# Side-chain preferences of a minibinder against staphylococcal TRAP

The binder covers a surface of the Staphylococcus signal transduction protein TRAP where helices lie beside β-strands and a loop. Aromatic and aliphatic side chains form a hydrophobic patch there, accompanied by glutamates, asparagines and other polar residues. All structures and binding effects described here are computed, not measured in the laboratory.

Target sequence: MITINAIMKVNPAQRENYLELVKPLVEGANNEPGSLFYQHFEQTNEPNTFAFIERYEDEAAVEAHNNSAHFQQFFKEVSQYLVEKPEIKVLQDKA

Starting 90-residue minibinder: SEERRVALLLVTAQRIIIMVGAYLNYPGISKEELEDIKRTMEEIKRVLKEKREEYLSGRLKVSERTFELIERLLEKIEEVEEKKEEVVRQ

Backbone model:
């Protein structure tokens, strides 16, 4: 099992545009056979800082998501709504 | 296992390549961000080439599928680098 955390820091003036862009990404990701969990959260103490928490069966499932149309479209458009480049952390379940 | 460790490295690299490549398209990108991206891509390319050599010499014991991902990521980095050169020329 692979866990991915992605952090997005969003321009407050673009918040609603960003949130609309997120909807098809989350829907598409949750329709992927190898996607076990895919949800979008906001940091309680830092408005407009968001996290994707993602869990996949294996590396092939992550690759399939990375190549998906909904993922590619999101990153084609999202940068205009951000105030800095996104962060990512990838973890593999050792047990 | 070495298979899982390498696979983790590769999908991490893949995510970064996609995210960084997309961010290069914004006119608001700072000079500092551009240099950081350049360093990041050079480091990823170096590591991928090292793993490719290790596989081809028999020192890296991973599946053919994992090796194929190494090669695809090297191709993707070259695509991102070619796109960056086009932007700089304009």
């Amino acid at each position: 099992m692979i866990t991915i955390n992605a952090i997005m820091k969003v321009n407050p003036a673009q918040r609603e545009n960003y949130l609309e862009l997120v909807k098809p990404l989350v829907e598409g990701a949750n329709n992927e056979p190898g996607s076990l969990f895919y949800q979008h959260f906001e940091q309680t103490n830092e408005p407009n800082t968001f996290a994707f928490i993602e869990r996949y069966e294996d590396e092939a499932a992550v690759e399939a998501h990375n190549n998906s149309a909904h993922f590619q479209q999101f990153f084609k458009e999202v940068s205009q709504y951000l105030v800095e480049k996104p962060e990512i952390k990838v973890l593999q379940d050792k047990a | 296992s070495e298979e899982r460790r390498v696979a983790l490295l590769l999908v991490t690299a893949q995510r970064i390549i996609i995210m960084v490549g997309a961010y290069l398209n914004y006119p608001g990108i700072s000079k500092e961000e551009l240099e950081d991206i350049k360093r990041t891509m050079e480091e990823i390319k170096r590591v991928l080439k090292e793993k490719r050599e290790e596989y081809l010499s028999g020192r890296l014991k991973v599946s053919e599928r994992t090796f194929e991902l190494i090669e695809r990521l090297l191709e993707k980095i070259e695509e991102v680098e070619e796109k960056k050169e086009e932007v700089v020329r304009q």

The binder's first helix supplies most of the interface. Each design is made from, and compared with, the parent sequence, meaning the best sequence up to that point. Edits always refer to the binder.

## The first helix

Val11→Met with Arg15→Ser greatly reduces predicted binding. In the parent sequence, binder Val11 rests against target Glu59 and Val62. Binder Arg15 lies along target Ile4, Phe71 and Ile88, forming a salt bridge with Glu54 and a hydrogen bond with Asn66. The edited binder cannot be placed reliably, so its contacts are unknown, and neither edit can be blamed alone.

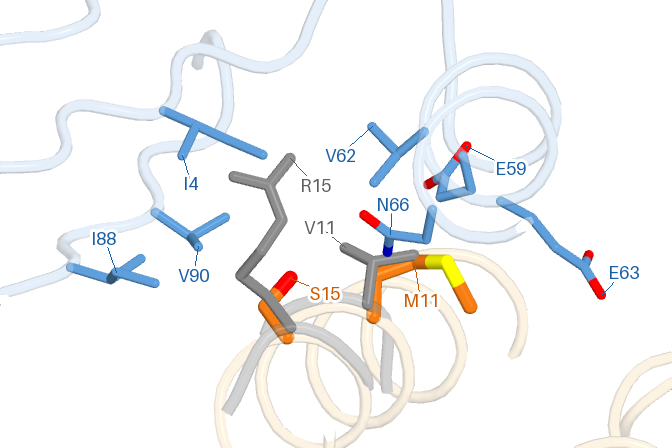
Arg15→Ser and Val11→Met, with old side chains in gray, new ones in orange, and target residues including Ile4, Val62, Asn66 and Ile88 in blue. The close-ups each come from a single predicted structure, whose polar contacts are dashed; a bond that most other predictions lack is treated as absent in the text.

With Ala22→Gly, predicted affinity is higher. The alanine touches target Phe75, whereas the glycine backbone hydrogen-bonds to target Ser79. Binder Tyr23 gains a hydrogen bond to the target Lys85 backbone, and binder Tyr26 reaches target Val83. Removing the methyl group may let this end of the helix settle more favorably. Gly22 is carried forward.

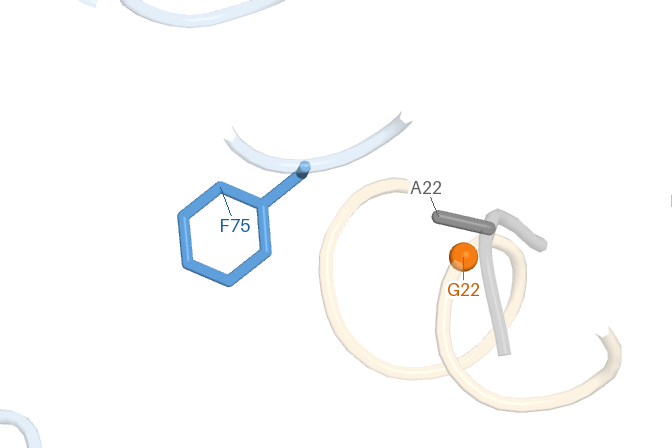
Ala22→Gly beside target Phe75.

Val11→Ser is predicted to be damaging. Serine keeps the contact with target Val62 and the backbone hydrogen bond to Asn66, but loses Glu63. A small polar side chain probably covers this spot less well than branched, nonpolar valine.

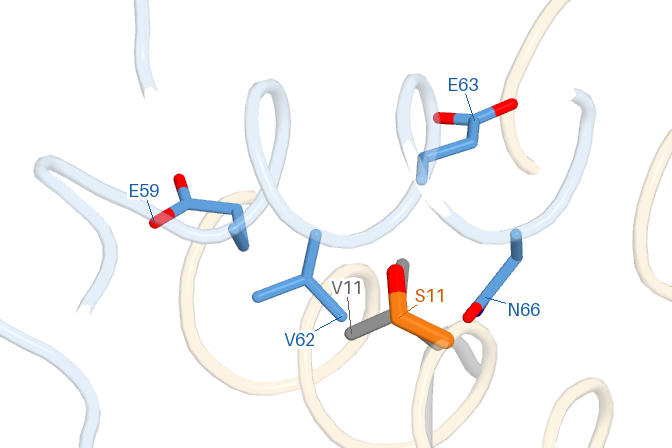
Val11→Ser with target Glu59, Val62, Glu63 and Asn66.

Met19→Phe lowers predicted affinity. Both side chains meet target Phe75, Pro86 and Ile88, and the ring also reaches Phe71. The contacts do not explain the loss, though flexible methionine may fit this hydrophobic patch better than a rigid ring.

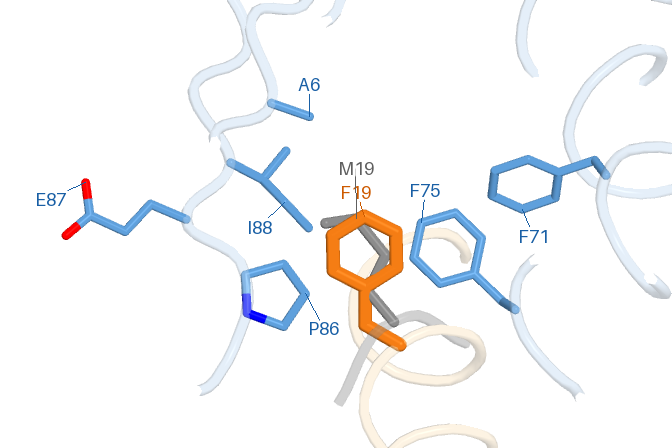
Met19→Phe among target Phe71, Phe75, Pro86 and Ile88.

Predicted binding is reduced by Arg15→Leu. Leucine preserves the nonpolar contacts with target Ile4, Phe71 and Ile88, but cannot form the salt bridge to Glu54 or the hydrogen bond to Asn66. Binder Tyr26 also loses target Leu82 and Val83. Position 15 appears to need arginine's charged tip as well as its hydrocarbon stem.

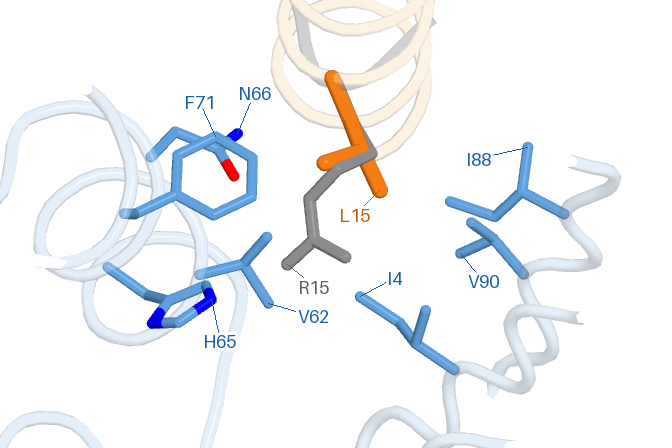
Arg15→Leu with target Ile4, Asn66, Phe71 and Ile88.

## Along the target helices

Together, Ala7→Tyr and Ile18→Ala are predicted to be tolerated. Binder Tyr7 keeps the contact with target Glu59, adds Ala60 and hydrogen-bonds to Glu63. Binder Ala18 retains target Phe71 but gives up Asn66 and Phe75. A gain may offset a loss, or both edits may matter little. Neither is kept.

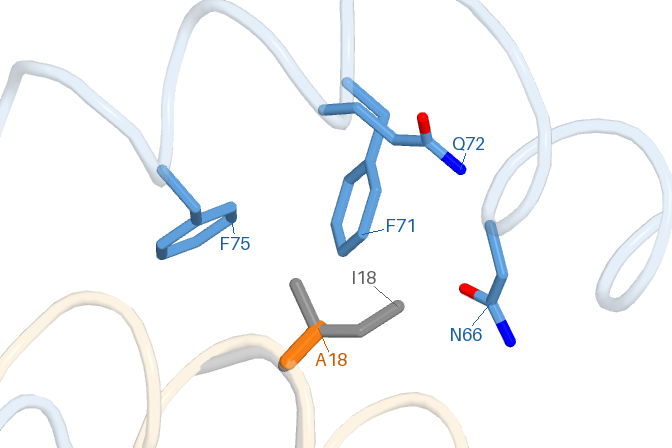
Ile18→Ala with target Asn66, Phe71, Gln72 and Phe75.

Leu69→Asp, in the binder's third helix, gives lower predicted affinity. Leucine only grazes target Glu63, and aspartate puts a negative charge close to that carboxylate. Repulsion is therefore a likelier cause than lost packing.

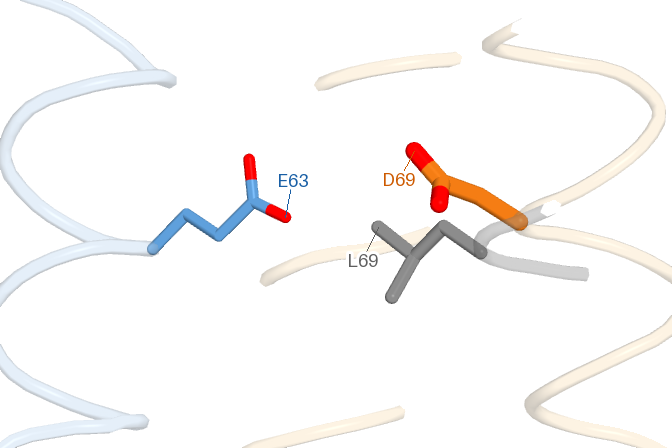
Leu69→Asp near target Glu63.

Ile18→Ser with Asn25→Leu leaves predicted binding essentially unchanged, and the parent sequence stays. Like alanine, serine at binder position 18 touches only target Phe71, suggesting that isoleucine's bulk is dispensable. Binder Asn25 skims target Lys76 and Ser79, while leucine finds no lasting partner. The hydrogen bonds from binder Gly22 to target Ser79 and from binder Tyr23 to target Lys85 disappear, but Tyr23 now engages Ser79, which may compensate.

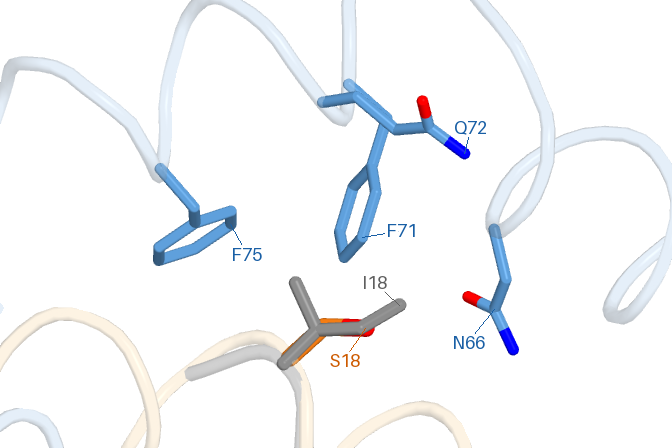
Ile18→Ser with target Asn66, Phe71, Gln72 and Phe75.

Asn25→Tyr alone is predicted to be tolerated and is not retained. The ring makes no stable contact in place of asparagine's marginal ones with target Lys76 and Ser79, so this position seems peripheral. The hydrogen bond from binder Gly22 to target Ser79 is again lost as other contacts rearrange, suggesting that this bond alone does not explain glycine's advantage.

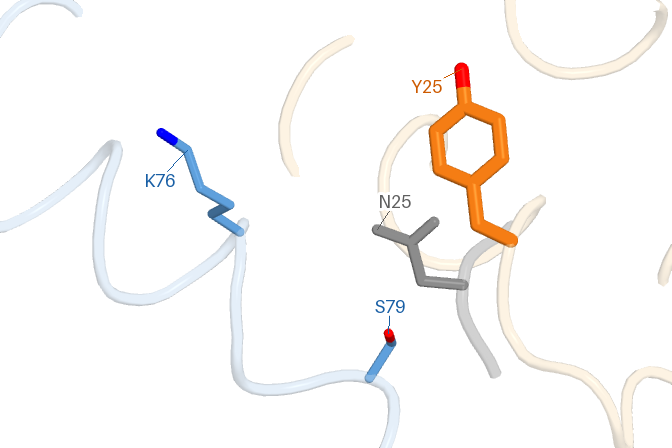
Asn25→Tyr near target Lys76 and Ser79.

Combining Ile18→Trp with Gly22→Gln reduces predicted binding. Tryptophan keeps target Phe71 and exchanges Asn66 and Phe75 for Gln72. The new glutamine lies against target Phe75 and Lys76, without glycine's bond to Ser79. Binder Tyr23 and Tyr26 lose target Pro86 and Val83, respectively. Added bulk may hold the helix away from the target loop, although the two edits cannot be separated.

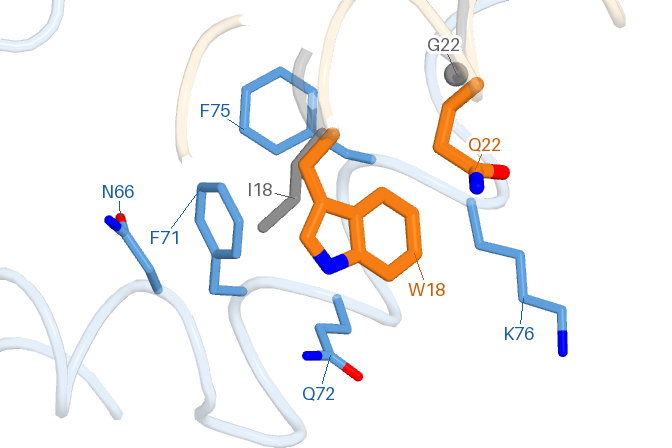
Ile18→Trp and Gly22→Gln with target Phe71, Gln72, Phe75 and Lys76.

## The target loop and the asparagine pair

For Tyr23→Phe with Asn25→Asp, predicted affinity is about the same, and the parent sequence stands. Phenylalanine lacks the hydroxyl for a hydrogen bond to the target Lys85 backbone, but still covers Leu82, Glu84, Lys85 and Pro86 and adds Ser79. Binder Asp25 only brushes target Ser79. The ring at position 23 seems to matter more than its hydroxyl.

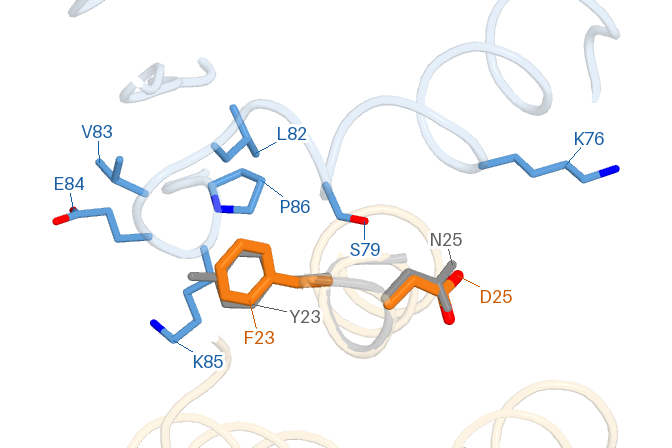
Tyr23→Phe and Asn25→Asp with target Ser79, Leu82, Glu84, Lys85 and Pro86.

The design carrying Ala7→Asn and Gln14→Leu has much lower predicted affinity. Binder position 7 still touches target Glu59. Binder Gln14 hydrogen-bonds to target Asn66 and Asn67, whereas leucine merely rests against Asn66. Farther along, binder Tyr23 and Tyr26 lose contacts with the target loop. Depriving the target amides of a polar partner is a plausible cause, but neither edit is tested alone.

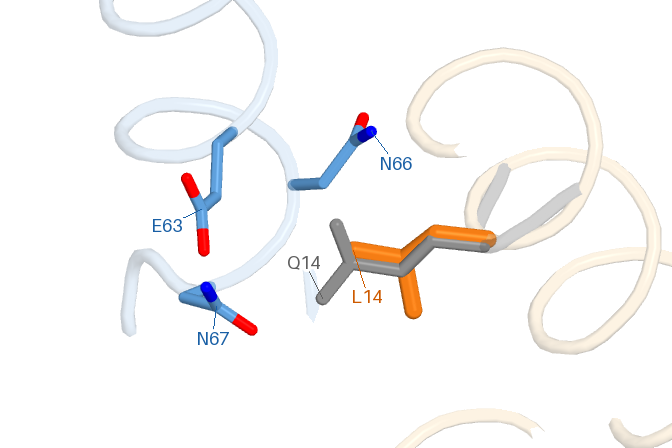
Gln14→Leu with target Glu63, Asn66 and Asn67.

Tyr23→Thr with Asp36→Glu is predicted to be damaging. On the binder's second helix, Glu36 preserves the salt bridge to target Lys85. Threonine, however, replaces the ring's broad coverage of the target loop with glancing contacts at Ser79 and Lys85, and binder Tyr26 loses target Leu82 and Val83. The lost packing may explain the result, though an effect of Glu36 cannot be excluded.

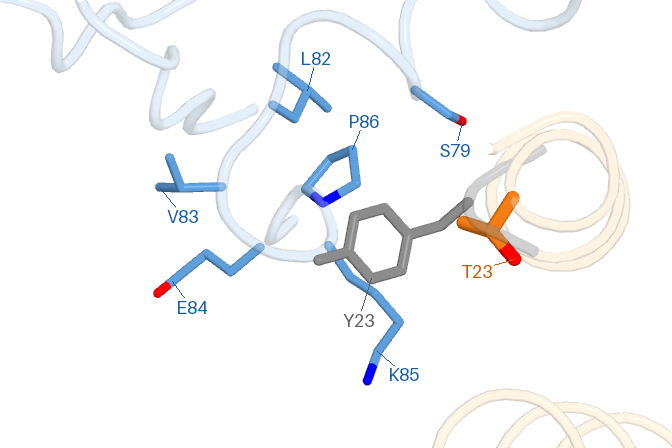
Tyr23→Thr with target Ser79 and Leu82 through Pro86.

Asn25→Asp with Tyr26→Arg improves predicted binding. Binder position 25 remains at the fringe of target Lys76 and Ser79. In the loop after the first helix, binder Tyr26 lies against target Ser79, Leu82 and Val83. Arginine keeps the Ser79 contact, bonds to that serine through its own backbone, and hydrogen-bonds to the Leu82 backbone. These polar links may secure the edge of the interface, although this design does not isolate either edit. Both enter the parent sequence alongside Gly22.

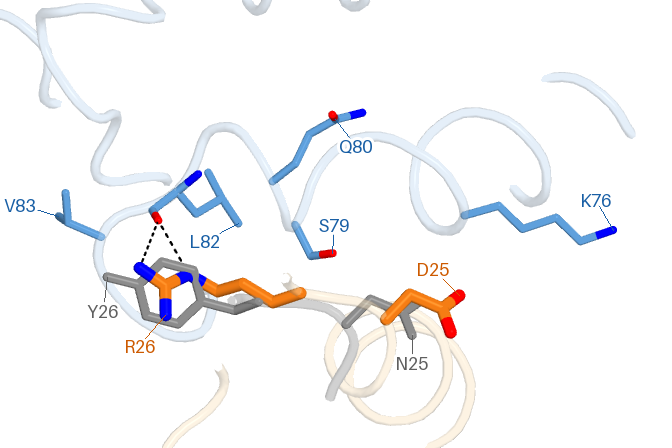
Tyr26→Arg and Asn25→Asp with target Lys76, Ser79, Gln80, Leu82 and Val83.

## The first helix and its adjoining loop

Predicted affinity is lower with Val11→Asn. Asparagine retains valine's contacts with target Val62, Glu63 and Asn66 and adds a hydrogen bond to the Glu59 backbone, while binder Arg72 loses its salt bridge to target Glu63. As with serine, a polar group seems ill suited here, perhaps because the new bond does not repay the cost of shedding water.

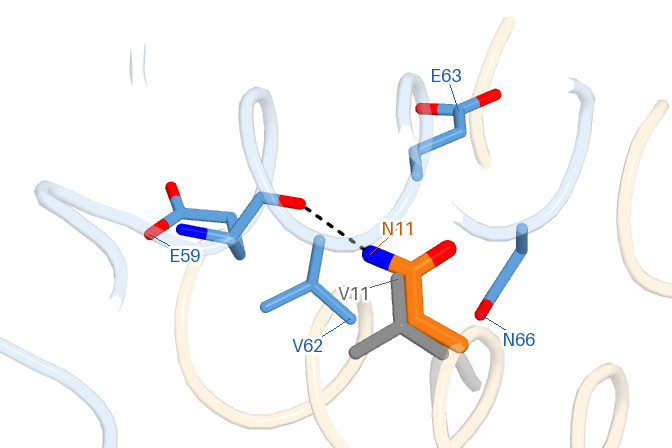
Val11→Asn with target Glu59, Val62, Glu63 and Asn66.

Arg26→Val reduces predicted binding. Valine still touches target Ser79, but the hydrogen bonds to Ser79 and Leu82 vanish, and binder Pro27 leaves target Gln80. Because binder Asp25 is unchanged, this design supports a contribution from arginine itself, probably through its reach and hydrogen-bond donors.

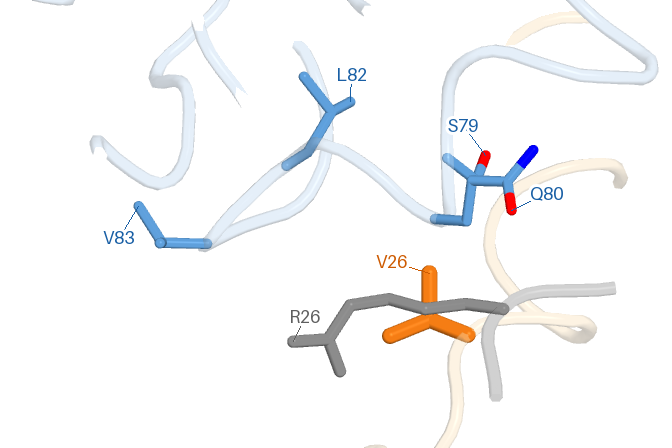
Arg26→Val with target Ser79, Gln80, Leu82 and Val83.

Arg15→Glu with Gly22→Ile is predicted to be severely damaging, and the binder shifts on the target. Glutamate keeps target Ile4 and a hydrogen bond to Asn66 and gains Val90, but loses Phe71, Ile88 and the Glu54 salt bridge. Isoleucine meets target Phe75, Val78 and Ser79 where glycine has no side chain. Charge reversal and added bulk could both contribute.

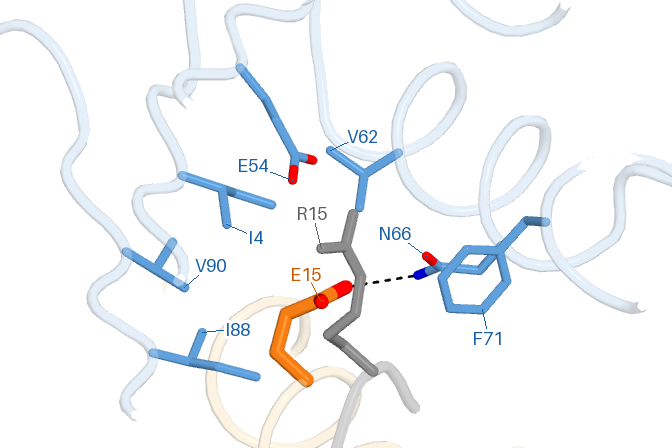
Arg15→Glu with target Ile4, Glu54, Asn66, Phe71, Ile88 and Val90.

## The whole interface

The best design of the series carries Ala22→Gly, Asn25→Asp and Tyr26→Arg. Its predicted affinity is much higher than that of the starting sequence, and its interface is modelled with confidence.

Final sequence: SEERRVALLLVTAQRIIIMVGGYLDRPGISKEELEDIKRTMEEIKRVLKEKREEYLSGRLKVSERTFELIERLLEKIEEVEEKKEEVVRQ

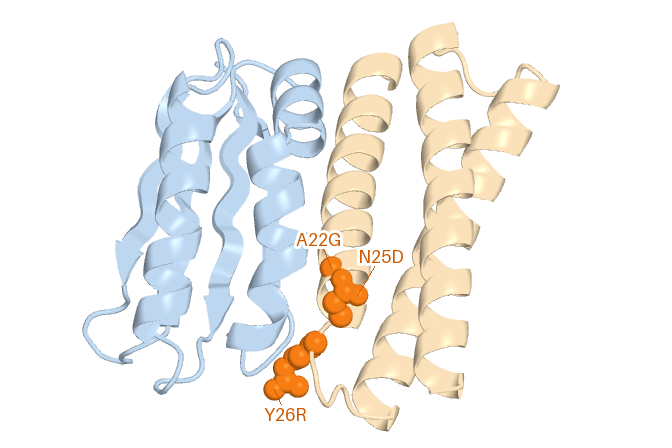
The final complex, with the target in pale blue, the binder in pale orange, and side chains that differ from the start as orange spheres.

The predictions favor a helix that combines polar anchors with closely fitting nonpolar side chains. Binder Arg15 pairs with target Glu54 and Asn66, and binder Gln14 bonds to target Asn66 and Asn67, though the evidence for glutamine comes from a paired edit. Valine suits binder position 11, against target Val62, and methionine suits position 19, against target Phe75, Pro86 and Ile88. Toward the target loop, the preferred binder has glycine at 22, probably an aromatic ring at 23, and arginine at 26. Position 25 accepts varied side chains, and position 18 appears to accept small ones.

The predictions disfavor polar residues at binder position 11, loss of the positive charge at 15, phenylalanine at 19 and valine at 26. Paired edits also caution against a nonpolar residue at 14 and bulk at 22. Negative charge is best kept away from target Glu63, which binder Arg65 and Arg72 engage through salt bridges.